A binder for this site on Trichinella glutaredoxin-2 faces a mixed chemical surface: helices and strands present nonpolar side chains alongside charged and polar ones, and any group that is covered must give up its contact with water.

Target sequence: MGSAVSRKNMNVVLQEQLAKDPVVIYSKSTCPACIKTRQLLKDEKIPARFYELNQITGGNDIFKAVTSKTGWSTVPQIFICGKFVGGFSELLALQSAGFLSLMVNECYRDDLY

Starting nanobody (VHH): QVQLQESGGGLVQAGGSLRLSCAASGRTFSLKAMAWFRQTPGKEREFVAAIVLQGGFTLYADSVKGRLTISRGNAKNTVSLQMNVLKPDDTAVYYCAAHFTSGDEKFKYWGQGTQVTVSS

All structures and outcomes here are computed, and none has been tested experimentally. Numbering is sequential along each chain and follows no antibody scheme. Residues belong to the binder unless marked as the target's. Each step modifies the incumbent, the best design so far, and its substitutions are kept only if the prediction improves.

## Step 1: F57Q+G103S

F57 in CDR2 rests against target I80, C81, K83 and M103, while G103 in CDR3 grazes target S96. The predicted effect of F57Q+G103S on binding is unfavorable. No reliable pose emerges. Glutamine may cover this largely nonpolar patch poorly, although G103S could also contribute.

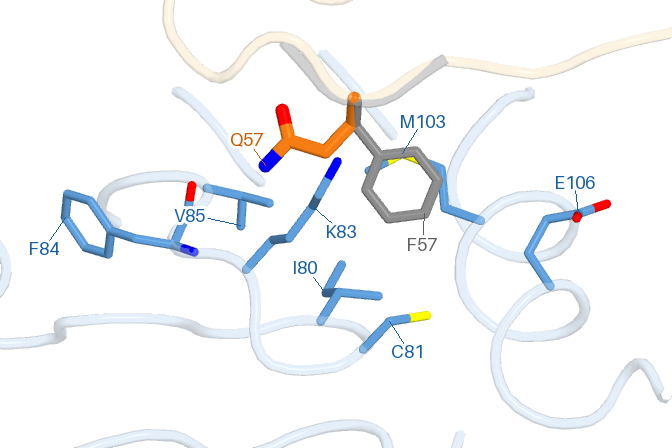
F57Q overlaid on the incumbent's pose near target I80, C81, K83 and M103, with the old side chain gray, the new one orange and target residues blue. Throughout, dashed lines are the polar contacts of just the one model drawn; only those that persist from model to model count as bonds in the text.

## Step 2: G55Y

G55 in CDR2 makes only glancing contact with target F84. With G55Y, predicted binding deteriorates versus the incumbent. The variant cannot be placed confidently. The ring may lack room, or the loop may need glycine's backbone freedom.

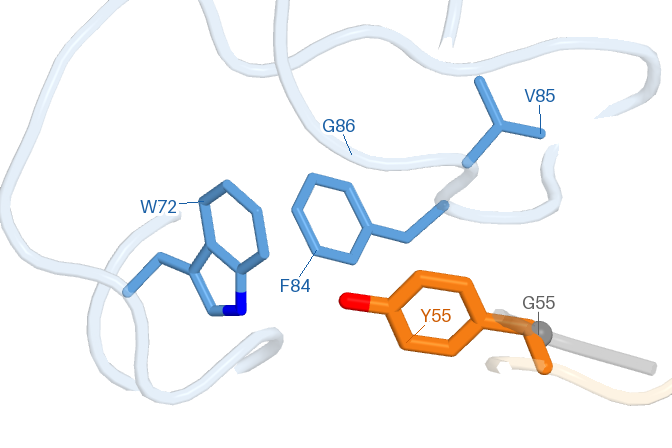
G55Y overlaid on the incumbent's pose near target W72, F84 and V85.

## Step 3: G55N+S102P

G55 brushes target F84, and S102 in CDR3 brushes target S96. Due to G55N+S102P, the modelled interaction is undermined. Its geometry is uncertain. Both substitutions restrict the backbone, so either could distort its loop.

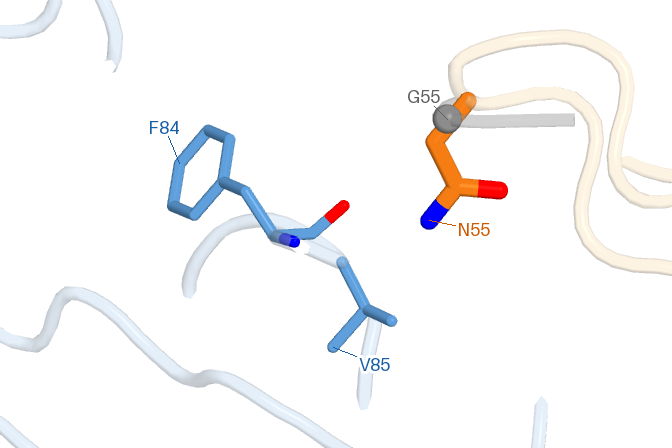
G55N overlaid on the incumbent's pose near target F84 and V85.

## Step 4: T101H

T101 in CDR3 lightly contacts target S89, A93 and S96. Under T101H, binding is expected to be essentially unaffected, and threonine stays. Histidine still skims target A93 and S96, suggesting a tolerant edge position.

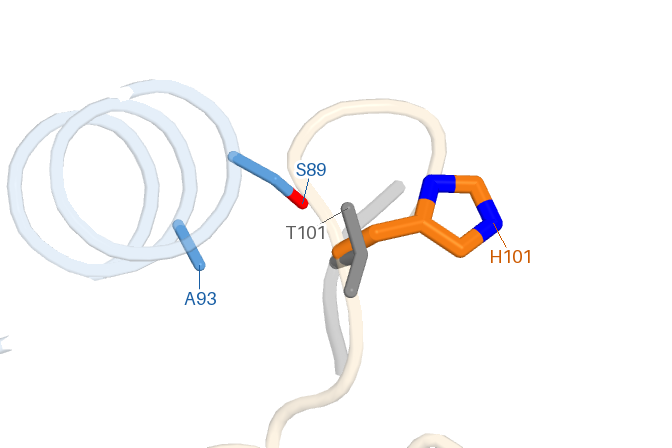
T101H beside target S89 and A93.

## Step 5: A50L+V52R

In CDR2, A50 meets target F99, and V52 meets target L94 and M103. For A50L+V52R, the computed call is strongly unfavorable. There is no dependable pose. Leucine may crowd the target's ring, and arginine may bury an unpaired charge.

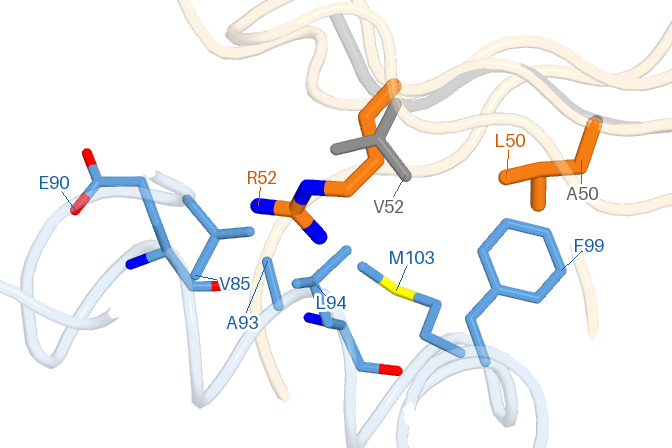
A50L+V52R overlaid on the incumbent's pose near target L94, F99 and M103.

## Step 6: F29D+Q54E

F29 in CDR1 has no persistent target contact, while Q54 in CDR2 lies against target V85. With F29D+Q54E, predicted binding weakens. The placement is unresolved. Losing F29 could unsettle CDR1, or a carboxylate could be costly beside the target's valine.

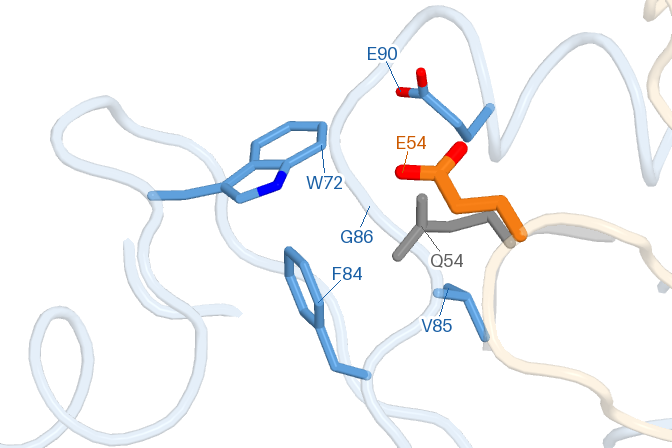
Q54E overlaid on the incumbent's pose near target W72, F84, V85 and E90.

## Step 7: M34A

M34 in CDR1 makes no lasting contact with the target. Due to M34A, the modelled interaction is reinforced, and this variant becomes the incumbent. A34 makes no lasting contact either. K32 loses its packing against target A93, and H99 loses its hydrogen bonds to target S96 and the target A93 backbone. These contacts do not explain the gain; altered packing within the nanobody is one possibility.

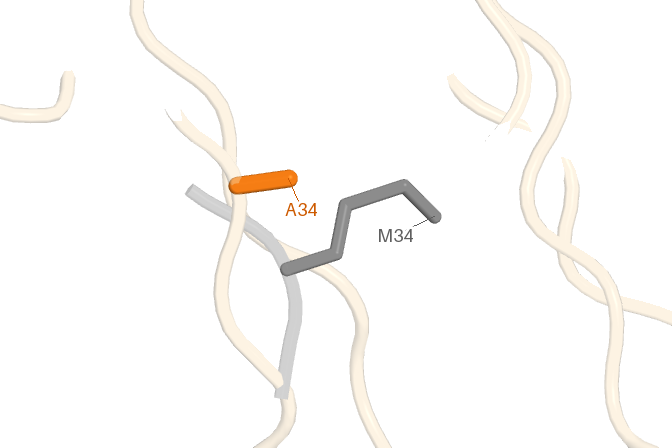
M34A, with no target residue close enough to be drawn.

## Step 8: A50R+G55R

A50 sits against target F99, and G55 now grazes target K83 and F84. Under A50R+G55R, binding is predicted to be strongly disfavored. No pose is trustworthy. R50 may force bulk and charge onto a nonpolar surface, while R55 may repel target K83.

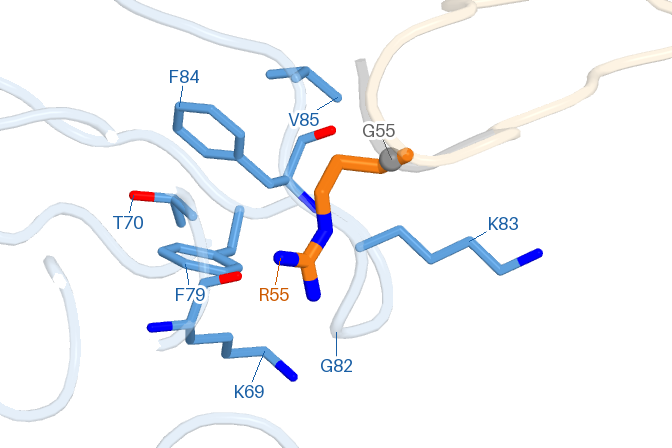
G55R overlaid on the incumbent's pose near target K69, K83 and F84.

## Step 9: G55I+K106E

G55 skims target K83 and F84, and K106 in CDR3 only just reaches target S96. The predicted effect of G55I+K106E is strongly unfavorable. The complex is poorly defined. Every replacement of G55 so far accompanies a decline, consistent with a need for glycine, although the charge reversal at 106 may add to this one.

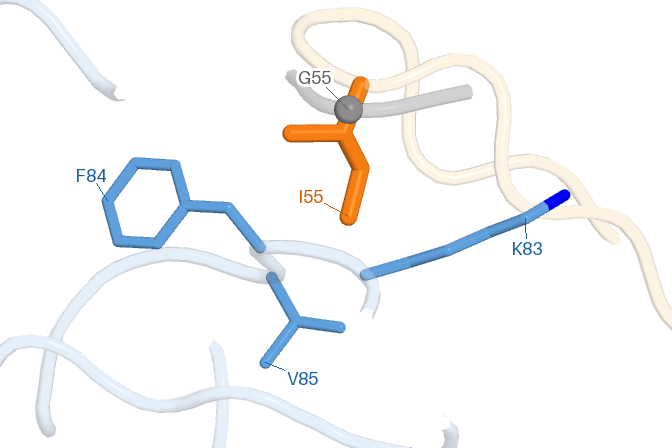
G55I overlaid on the incumbent's pose near target K83, F84 and V85.

## Step 10: F107R

F107 in CDR3 lies against target A97 and F99. With F107R, predicted binding deteriorates sharply. No convincing pose remains. Arginine probably cannot reproduce the nonpolar packing, and neither target residue offers it a countercharge.

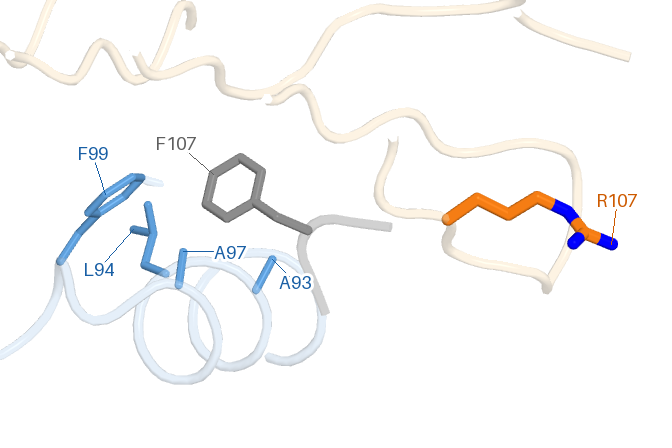
F107R overlaid on the incumbent's pose near target A97 and F99.

## Step 11: L59N

L59 in CDR2 nestles among target F99, L102, M103 and E106. Due to L59N, the modelled interaction is severely undermined. The binder has no reliable placement. Asparagine is similarly branched but polar, which points to hydrophobic burial as leucine's likely contribution.

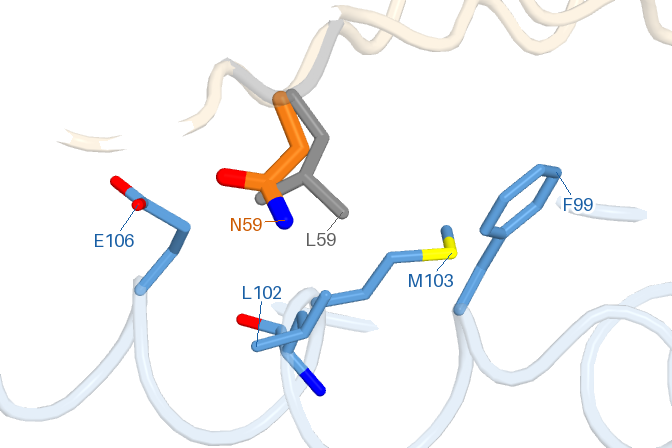
L59N overlaid on the incumbent's pose near target F99, L102, M103 and E106.

## Step 12: K32R+A35S

In CDR1, K32 forms a salt bridge with target E90, and A35 contacts target F99. For K32R+A35S, the computed call is favorable, and both substitutions are carried forward. R32 keeps the bridge and also reaches target A93, while S35 stays against target F99. The pose shifts: V52 gains target M103, Q54 gains target V85 and H99 gains target A97, while F107 leaves target F99. This reseating may explain the benefit, which cannot be assigned to either substitution alone.

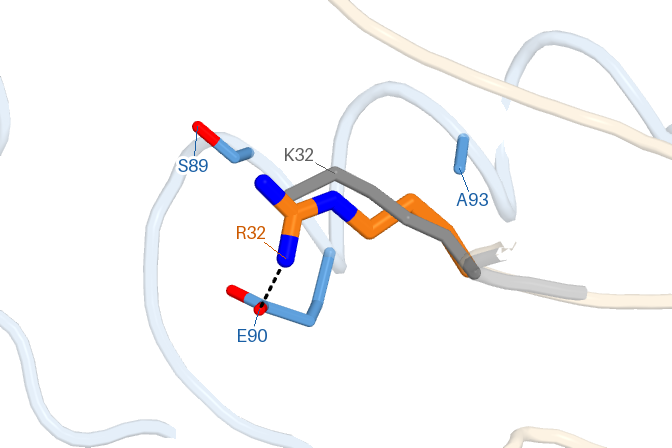
K32R near target S89, E90 and A93, with the previous binder overlaid on the new pose.

## Step 13: R32Y+V52L

R32 pairs with target E90 and touches target A93; V52 contacts target L94 and M103. Under R32Y+V52L, binding is predicted to be disfavored. Y32 retains only target A93, and L52 meets target A93 and L94. In the shifted pose, F47 loses target F99 and Q54 loses target W72 and F84, while F57 gains target L94 and D62 approaches the like-charged target E106. The missing salt bridge, displacement by the larger leucine, or both may be responsible.

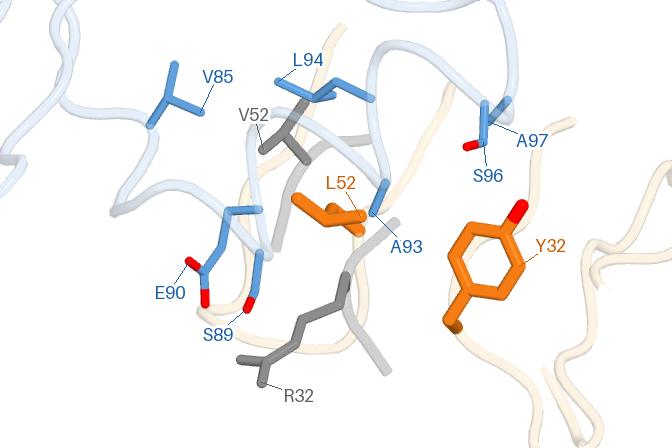
R32Y+V52L beside target E90, A93 and L94.

## Step 14: A33S+F57S

A33 in CDR1 brushes target L94, and F57 covers target I80, C81, K83 and M103. With A33S+F57S, predicted binding falls steeply. No pose is well supported. Serine at 57 probably leaves the patch uncovered, though the effect of A33S is not separated.

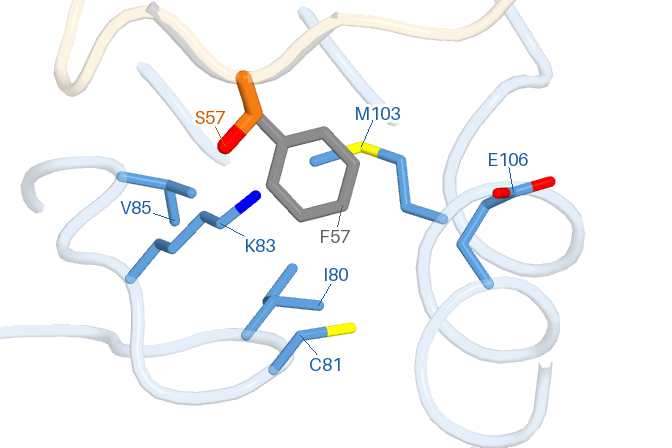
F57S overlaid on the incumbent's pose near target I80, C81, K83 and M103.

## Step 15: A33L+F57K

The same positions change: A33 at the edge of target L94, and F57 on the patch around target I80. Due to A33L+F57K, the modelled interaction is greatly weakened. The arrangement is again uncertain. A flexible, charged lysine near target K83 is plausibly a poor stand-in for the ring, and L33 may add crowding.

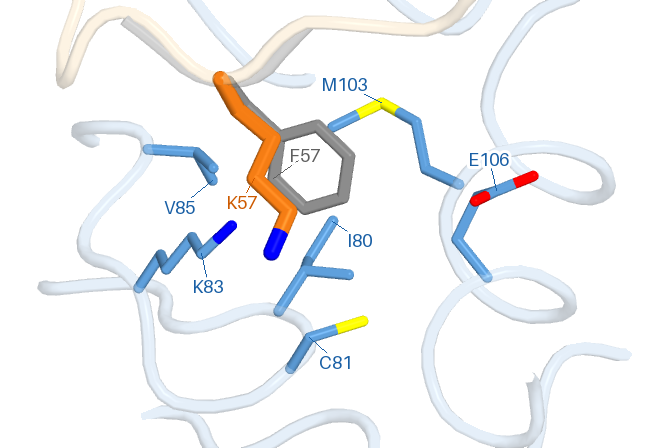
F57K overlaid on the incumbent's pose near target I80, C81, K83 and M103.

## Step 16: R32K+S102E

R32 bridges to target E90 and touches target A93, while S102 now has no consistent target contact. Under R32K+S102E, binding is predicted to be strongly favored, and the variant becomes the incumbent. The restored lysine keeps arginine's contacts, E102 finds no stable partner on the target, and F57 gains target E106. So small a contact change does not explain so large a gain. Loop conformation or longer-range electrostatics may matter, but neither substitution is tested alone.

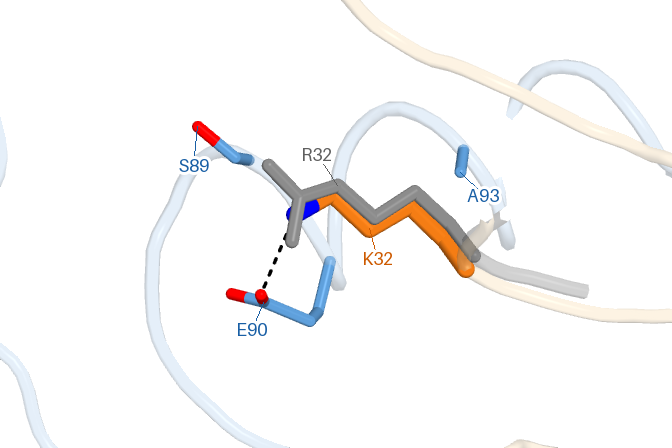
R32K beside target S89, E90 and A93.

## Step 17: D104E

D104 in CDR3 lies against target K36 and forms a salt bridge with it. For D104E, the computed call is neutral, so aspartate stays. Glutamate preserves the packing and the bridge, suggesting that charge matters more here than length.

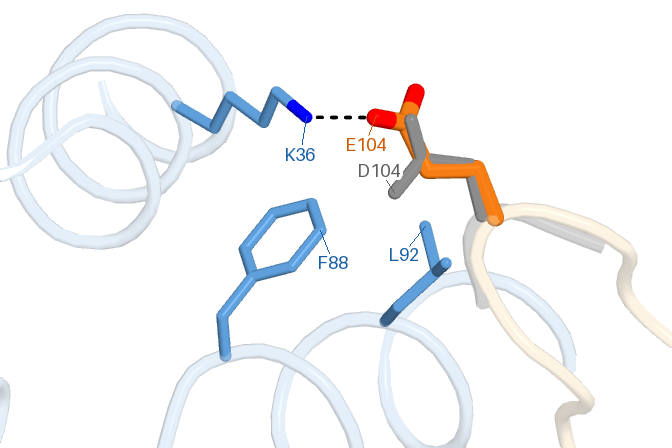
D104E beside target K36, F88 and L92.

## Step 18: V52H+L59M

V52 contacts target L94 and M103, and L59 contacts target F99, L102, M103 and E106. With V52H+L59M, predicted binding deteriorates sharply. No credible pose results. Histidine may be too large and polar for valine's place, and methionine may fit less snugly than leucine.

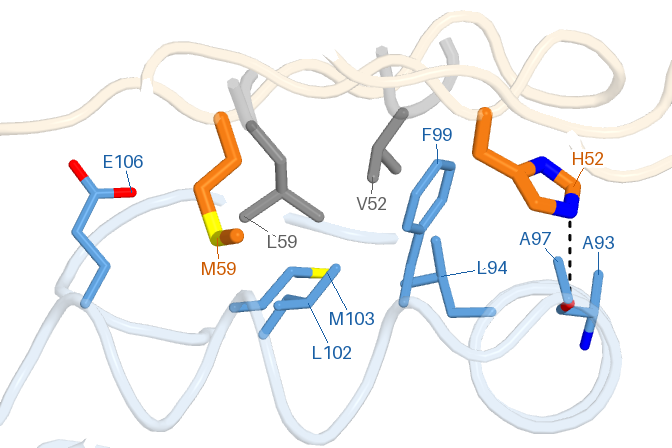
V52H+L59M beside target L94, F99, L102 and M103.

## The resulting design and the target's preferences

The best design overall carries M34A+A35S+S102E, with position 32 back at lysine. It is predicted to bind far better than the starting nanobody, and its interface is modelled with confidence.

Final sequence: QVQLQESGGGLVQAGGSLRLSCAASGRTFSLKAASWFRQTPGKEREFVAAIVLQGGFTLYADSVKGRLTISRGNAKNTVSLQMNVLKPDDTAVYYCAAHFTEGDEKFKYWGQGTQVTVSS

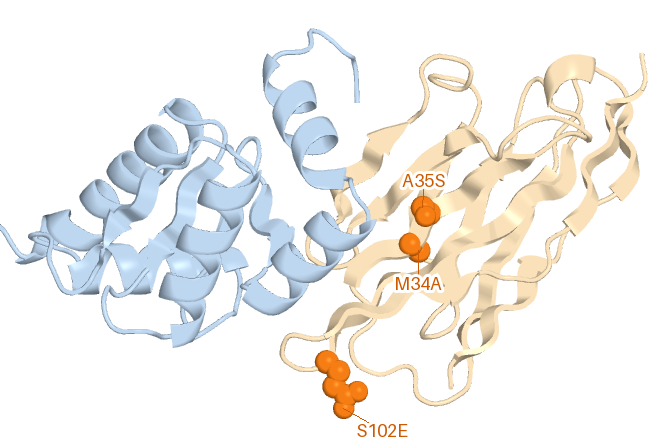
The whole final complex, with the target pale blue, the binder pale orange and side chains that differ from the start as orange spheres.

The predictions favor a closely fitted nonpolar center. F57 covers the patch around target I80, C81 and M103; L59 covers target F99, L102 and M103; and the compact A50 and V52 meet target F99 and L94, respectively. F47 and S35 also border target F99, and Q54 rests against target W72, F84 and V85. Single substitutions support hydrophobic side chains at 59 and 107, although F107 later loses its contact with target F99. The case for an aromatic ring at 57 and small nonpolar residues at 50 and 52 rests on paired substitutions.

Around this center, the predictions favor complementary charges: a basic residue at 32 for target E90, either aspartate or glutamate at 104 for target K36, and the untested D62 for target R109. Positions without steady contacts can matter too, as M34A shows. The changes to avoid, on these predictions, are replacing G55, enlarging 50 or 52, and putting polar or charged side chains at 57, 59 or 107.